Engineer: How does an antibody grip a surface that mixes charged helices with a loop rich in alanine, proline and serine? That is the site on this DUF2694 domain-containing protein from Mycobacteriaceae.

The target: MAAQTYIEASRDAALVVEVDPWGAVIRVQLEREVTRSWDAGTLGERIVRLYRLAALRGRCDERERMNEDGADLAPSAAYPSRGEIDEYRRTIDF

The starting Fv, numbered sequentially along each chain: VH: EVQLVQSGAEVKKPGSSVKVSCKASGYTFTDSYMHWVRQAPGQGLEWIGYINPYNGDTKYAQKFQGRVTLTSDKSTSTAYMELSSLRSEDTAVYYCARAFLVFNKLGVWGQGTTVTVSS VL: DIQMTQSPSSLSASVGDRVTITCRASEHIKDYLSWYQQKPGKVPKLLIYNADDLQEGVPSRFSGSGSGTDFTLTISSLQPEDVATYYCQHLDEDTSTFGQGTRLEIK

Backbone model:
Amino acid sequence: MAAQTYIEASRDAALVVEVDPWGAVIRVQLEREVTRSWDAGTLGERIVRLYRLAALRGRCDERERMNEDGADLAPSAAYPSRGEIDEYRRTIDF
Amino acid sequence: EVQLVQSGAEVKKPGSSVKVSCKASGYTFTDSYMHWVRQAPGQGLEWIGYINPYNGDTKYAQKFQGRVTLTSDKSTSTAYMELSSLRSEDTAVYYCARAFLVFNKLGVWGQGTTVTVSS
Amino acid sequence: DIQMTQSPSSLSASVGDRVTITCRASEHIKDYLSWYQQKPGKVPKLLIYNADDLQEGVPSRFSGSGSGTDFTLTISSLQPEDVATYYCQHLDEDTSTFGQGTRLEIK
């Protein structure tokens, strides 16, 4: 069984970030129009935002999986709620 | 839309207690922590504490330990702050605020509840 | 409890000026620092979180920097609507503390 990964992308998929369940970056994919349209500071910030979202989804899925098994973990910094993840995702408007 | 709507203004005498409510809507109430912050007239913001509505866990600022009680009701999506042994210096606007703990920020604030303590 | 000390307590500047407000924590708080703007009679508004992350909808003239104990809020070109009191806040899962605030006025 292949390990779960988490992918987040800009609205047009021109910037894509993929992380493993432990939060390590697997790939960052850039289309040429991103490097022509965004200055370096903007690009870096947006990579970090997609990375954070993907990594947080992994921690949230872990909490949900453990709770399905009966752990009853409350939301916390280590185990974020789905609601907070969904709200972060709505801020990704690029 | 996420909203926090607080109960109305209170006038209290020294030595009494006040209980302020904060009704949440637009999100799953147990997904985030609820914080309480106050502001005395002409003064800065002062953190009181938080509650985790999922399990009822609380933390309080040292200054308020022993006088404040934070509670919540999952069935009505409402958080409560009770402050006892009121003094004139407790006169302030009391805010509830939803914490995005993942981001270490208070993103949504209630409108505030004015509590006046006077003899 | 952690103490948060802001400097200056107040300042006055002209439209277009670069404005810098500092916040010092009494102990190391990583990047767990946010900045708020409050206008008279209004609720506080989040500007910056995690020391340097700009909140959605906040003008890009606002920026934050620092880590550990020393943090800075910068307004690159002051606008008339930026007249307010500014607060830093340490917030983690255990506790929180606000700075005492900095009043910003236009000359």

Analyst: The structures and binding effects are all model predictions, so experiments could disagree.

Engineer: Heavy-chain Y33 in CDR-H1 hydrogen-bonds to the backbone of target P75. Heavy-chain Y54 in CDR-H2 hydrogen-bonds to D72 and lies against L73, A74 and P75. Tell me whether Y33->F + Y54->H binds better or worse.

Analyst: Far worse, by prediction. No reliable bound arrangement emerges, so contacts cannot explain the loss or assign it to either replacement. The start remains the working design.

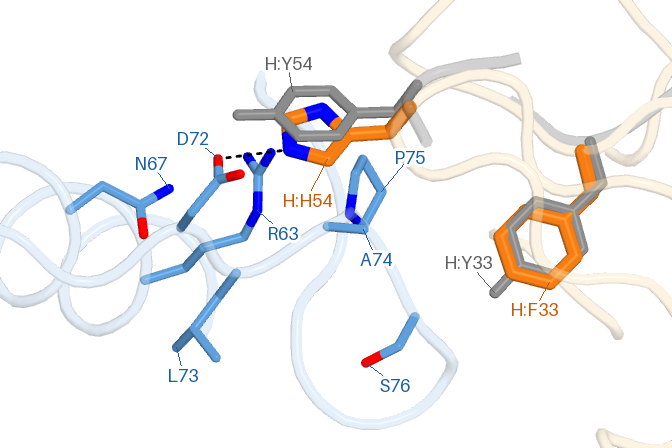
Heavy-chain Y33->F + Y54->H near target D72 to S76, with old side chains gray, new ones orange and target residues blue. The close-ups each come from a single predicted structure, whose polar contacts are dashed; the text goes by what most predictions agree on, which may be fewer bonds.

Engineer: Heavy-chain V102 in CDR-H3 touches target L56 and P80, and its backbone hydrogen-bonds to E84. Does V102->L impair binding?

Analyst: No, predicted binding is left intact. Leucine keeps those contacts and also presses on E84. Elsewhere, CDR-H2 gains contact with the target loop while salt bridges to target E87 and R52 disappear, perhaps an even trade. Valine stays.

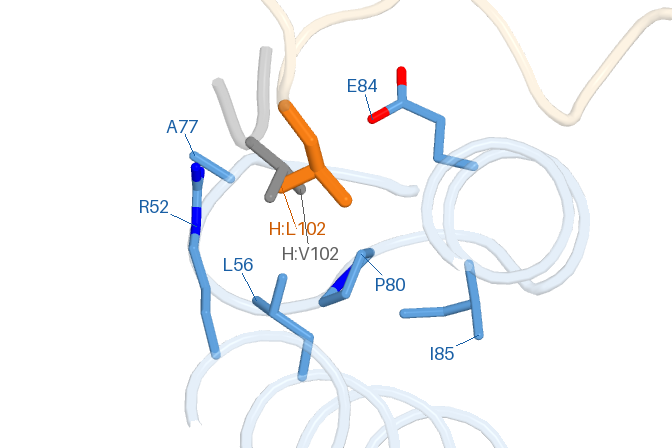
Heavy-chain V102->L among target L56, P80 and E84.

Engineer: Heavy-chain N55 grazes target A74, and heavy-chain F100 rests on E84 and E87. Could N55->T + F100->Y boost affinity?

Analyst: No, modelled affinity drops sharply. Threonine still grazes A74. Tyrosine hydrogen-bonds to E87 but leaves E84, and heavy-chain D31 loses its backbone bond to target S81. The new bond may not repay those losses, though either replacement could be responsible. Neither is kept.

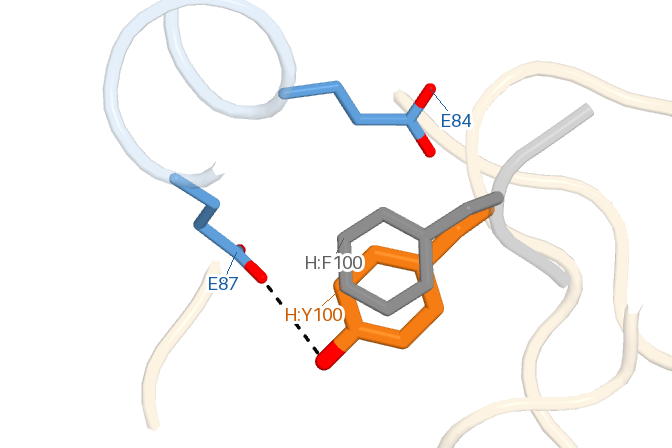
Heavy-chain F100->Y beside target E84 and E87.

Engineer: Determine whether binding rises after heavy-chain Y33->H alone, where tyrosine bonds to the target P75 backbone.

Analyst: Yes, it is predicted to rise, making this the working design. Histidine only brushes P75 and heavy-chain D31 loses its backbone bond to target S81, but heavy-chain Y54 now rests against D72. The smaller ring may let the neighboring loop settle better.

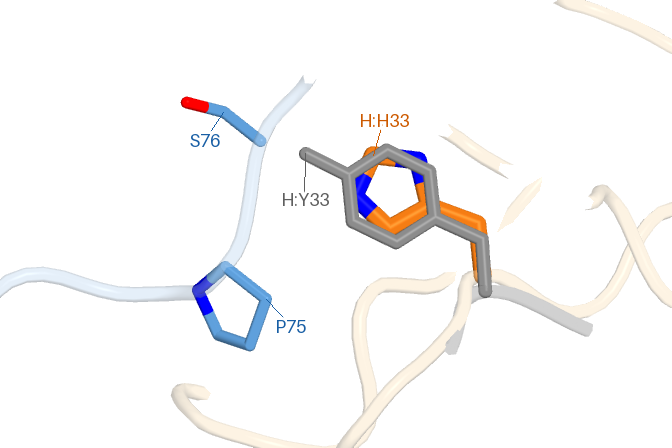
Heavy-chain Y33->H beside target P75 and S76.

Engineer: Heavy-chain Y54 now covers target D72 through P75, still bonding to D72. Does Y54->T leave binding better or worse?

Analyst: Much worse, as computed. Threonine reaches only A74 and P75, and heavy-chain S32 loses its hydrogen bond to target E84. A short side chain probably cannot span this loop as a broad ring does. Tyrosine stays.

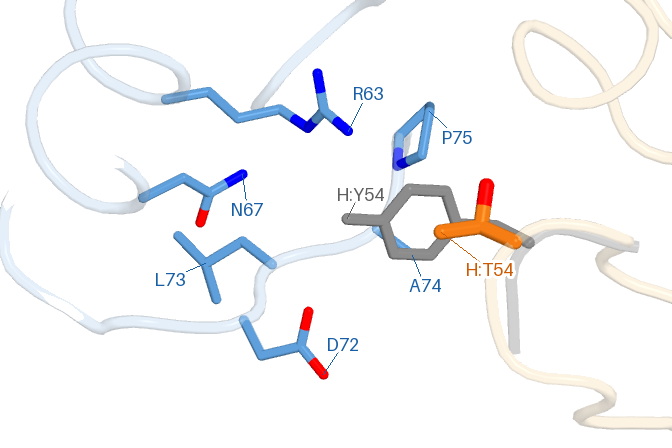
Heavy-chain Y54->T against target D72, L73, A74 and P75.

Engineer: Heavy-chain N52 skims target A74 and P75, and light-chain D53 in CDR-L2 forms a salt bridge with target R52. Does heavy-chain N52->W + light-chain D53->Q impair binding?

Analyst: Yes, predicted binding is badly impaired, and the pair is dropped. The complex is too uncertain to read contacts from. Tryptophan might crowd the loop and glutamine gives up a charge, but their effects cannot be separated.

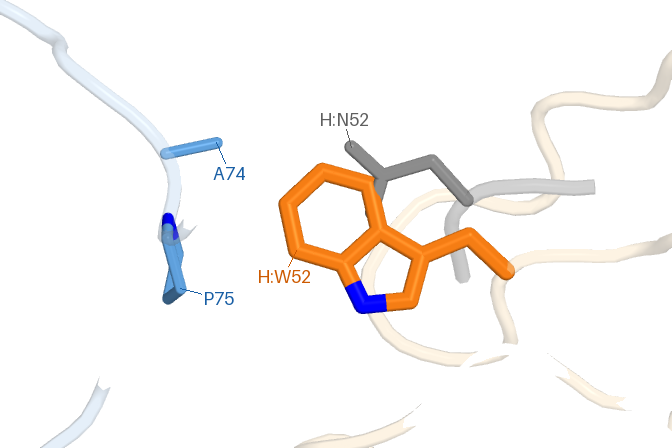
Heavy-chain N52->W near target A74 and P75.

Engineer: Heavy-chain T30 just reaches target P75, as light-chain E56 does target T91. Could T30->Y + E56->L strengthen binding?

Analyst: No, binding is expected to weaken. Tyrosine stays marginal and leucine finds no lasting partner. Heavy-chain V102 gains contact with target E84, while heavy-chain Y54 no longer rests on D72. These shifts offer no clear cause, and neither replacement is kept.

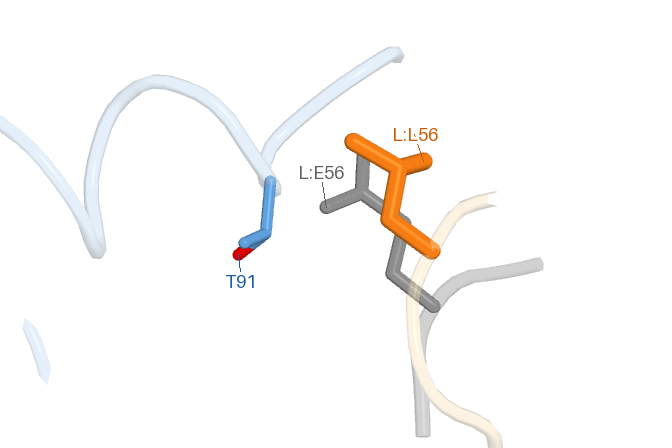
Light-chain E56->L near target T91.

Engineer: In CDR-H3, heavy-chain A99 lightly touches target E84, and F103 sits against target Y88. Determine whether binding rises after A99->M + F103->L.

Analyst: Yes, predicted binding rises, and both join the working design. Methionine still only skims E84, leucine keeps Y88, and heavy-chain V102 now presses on E84. The loop may fit the helix more closely, though neither replacement can take sole credit.

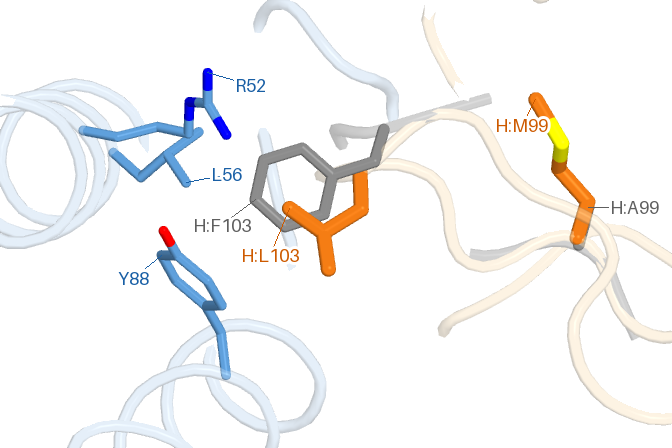
Heavy-chain A99->M + F103->L, with target R52, L56 and Y88.

Engineer: Heavy-chain F100 now lies across target E84, E87 and Y88. Tell me whether F100->I binds better or worse.

Analyst: Better, by prediction, so it is carried forward. Isoleucine keeps only E87, and heavy-chain L101 leaves target P75. However, heavy-chain V102 gains Y88 and a backbone hydrogen bond to target R52, while heavy-chain L103 reaches T91. Removing the ring plausibly gives its neighbors room against the helices.

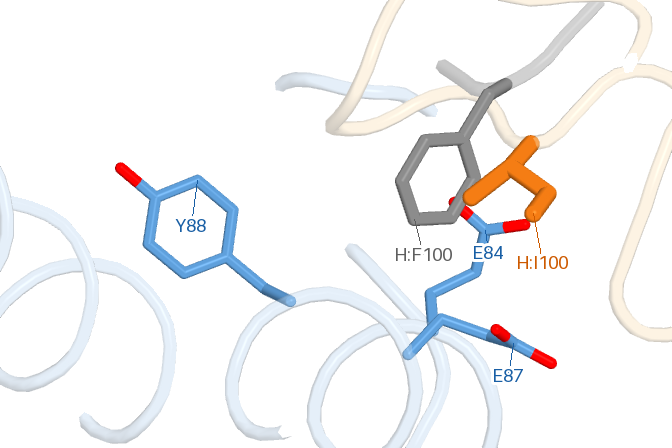
Heavy-chain F100->I beside target E84, E87 and Y88.

Engineer: Heavy-chain L101 contacts target S76, A77 and E84, and its backbone hydrogen-bonds to E84. Does L101->P impair binding?

Analyst: Yes, severely in the model. Proline touches the same residues but has no backbone NH to donate. Its bond to E84 vanishes, as do those from heavy-chain V102 and S32, and V102 leaves target P80. Losing that anchorage on the carboxylate is the likely cause. Leucine stays.

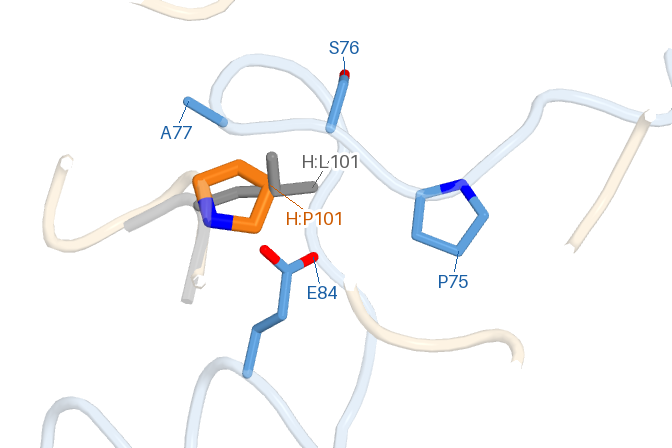
Heavy-chain L101->P near target S76, A77 and E84.

Engineer: From that same leucine, could heavy-chain L101->A boost affinity?

Analyst: No, it is expected to stay level, and leucine remains. Alanine rests only on target A77 but preserves the backbone bond to E84. Heavy-chain S32 and V102 again lose E84 and P80 respectively, so those losses alone seem unlikely to explain proline's result.

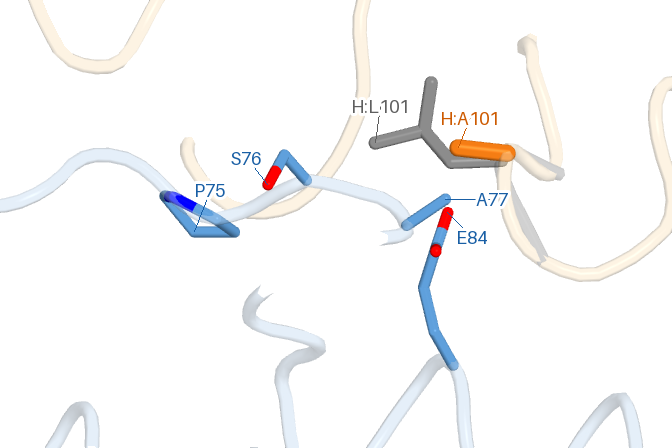
Heavy-chain L101->A near target S76, A77 and E84.

Engineer: Determine whether binding rises with heavy-chain L101->T instead.

Analyst: No, predicted binding stays flat, so nothing is adopted. Threonine also keeps target A77 and the backbone bond to E84, while heavy-chain V102 leaves P80. The backbone appears to matter more here than side-chain size.

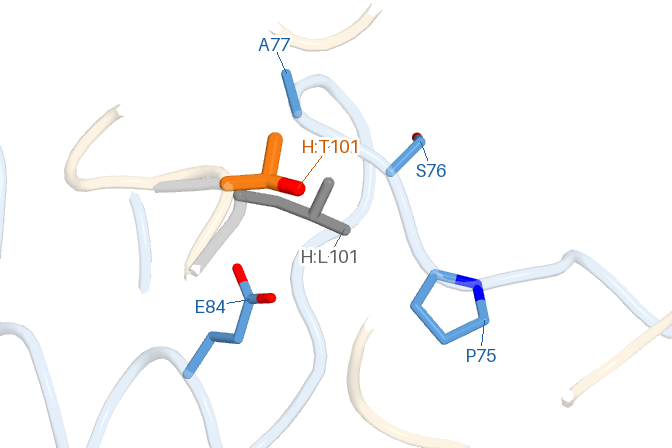
Heavy-chain L101->T near target S76, A77 and E84.

Engineer: Heavy-chain Y54 still spans target D72 through P75 and bonds to D72. Is Y54->F better or worse?

Analyst: Neither; computed binding looks about equal, and tyrosine remains. Phenylalanine loses the hydrogen bond but covers the same stretch. Set beside threonine, this suggests that the ring does the work and the hydroxyl is optional.

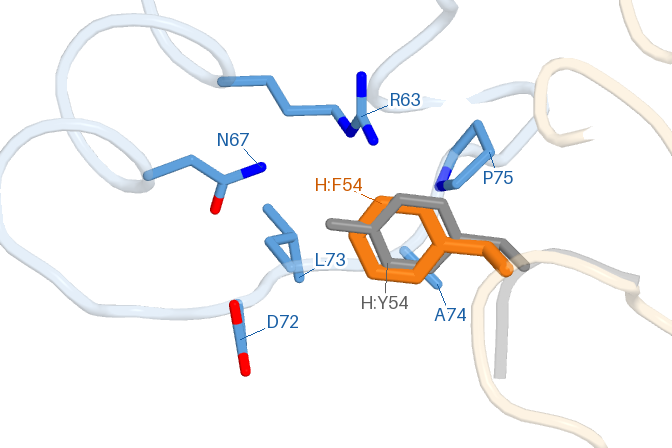
Heavy-chain Y54->F against target D72, L73, A74 and P75.

Engineer: Does heavy-chain L101->K impair binding, where leucine meets target S76, A77 and E84?

Analyst: Yes, predicted binding suffers, so leucine stays. Lysine keeps the backbone bond and adds a salt bridge to E84, but leaves A77, which leucine, alanine and threonine all touch. Heavy-chain S32 and V102 lose the same contacts as with alanine. The salt bridge may not repay stripping water from a charged group.

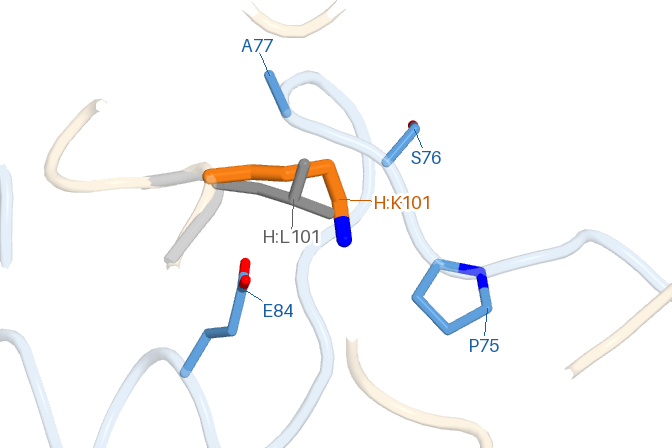
Heavy-chain L101->K near target S76, A77 and E84.

Engineer: Heavy-chain R98, at the base of CDR-H3, leans on target E87 in a salt bridge. Could R98->H boost binding?

Analyst: No, it is predicted to hold level, and arginine remains. Histidine makes no persistent target contact, and heavy-chain S32 loses its bond to E84. The bridge apparently adds little, perhaps because water competes for both charges.

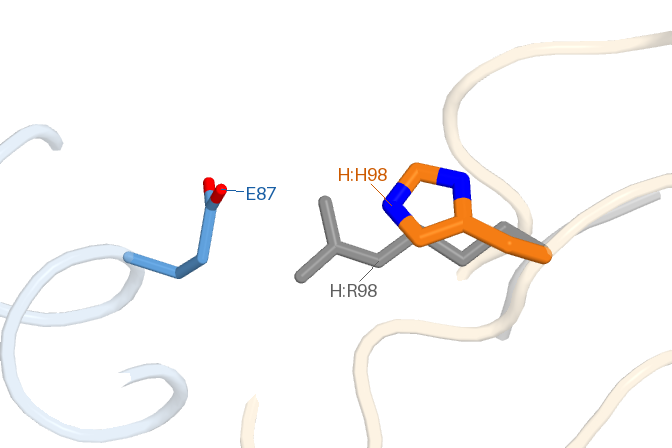
Heavy-chain R98->H near target E87.

Engineer: Which design comes out best overall?

Analyst: The one with heavy-chain Y33->H + A99->M + F100->I + F103->L. It is predicted to bind far better than the start, with a confidently modelled interface.

Its sequence: VH: EVQLVQSGAEVKKPGSSVKVSCKASGYTFTDSHMHWVRQAPGQGLEWIGYINPYNGDTKYAQKFQGRVTLTSDKSTSTAYMELSSLRSEDTAVYYCARMILVLNKLGVWGQGTTVTVSS VL: DIQMTQSPSSLSASVGDRVTITCRASEHIKDYLSWYQQKPGKVPKLLIYNADDLQEGVPSRFSGSGSGTDFTLTISSLQPEDVATYYCQHLDEDTSTFGQGTRLEIK

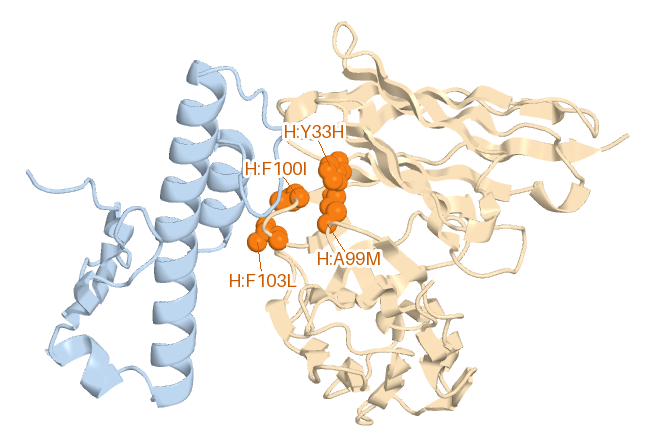
The whole final complex, with the target pale blue, the binder pale orange and side chains that differ from the start as orange spheres.

Engineer: What does this target want from a binder?

Analyst: The predictions favor a phenylalanine or tyrosine ring at heavy-chain 54 over target D72 to P75, with histidine nearby at 33. They favor backbone hydrogen bonds from heavy-chain 101 and 102 to target E84, and aliphatic side chains around them: isoleucine at 100 on E87, valine at 102 against L56, P80 and Y88, and leucine at 103 on Y88 and T91, tested only alongside methionine at 99. Heavy-chain D31 on target S81 and light-chain E93 on S76 and A77 complete the interface, though neither is varied.

Heavy-chain 101 accepts leucine, alanine or threonine. The predictions argue against proline or lysine there, against shrinking 54 to threonine, and against assuming that an extra hydrogen bond or salt bridge means tighter binding.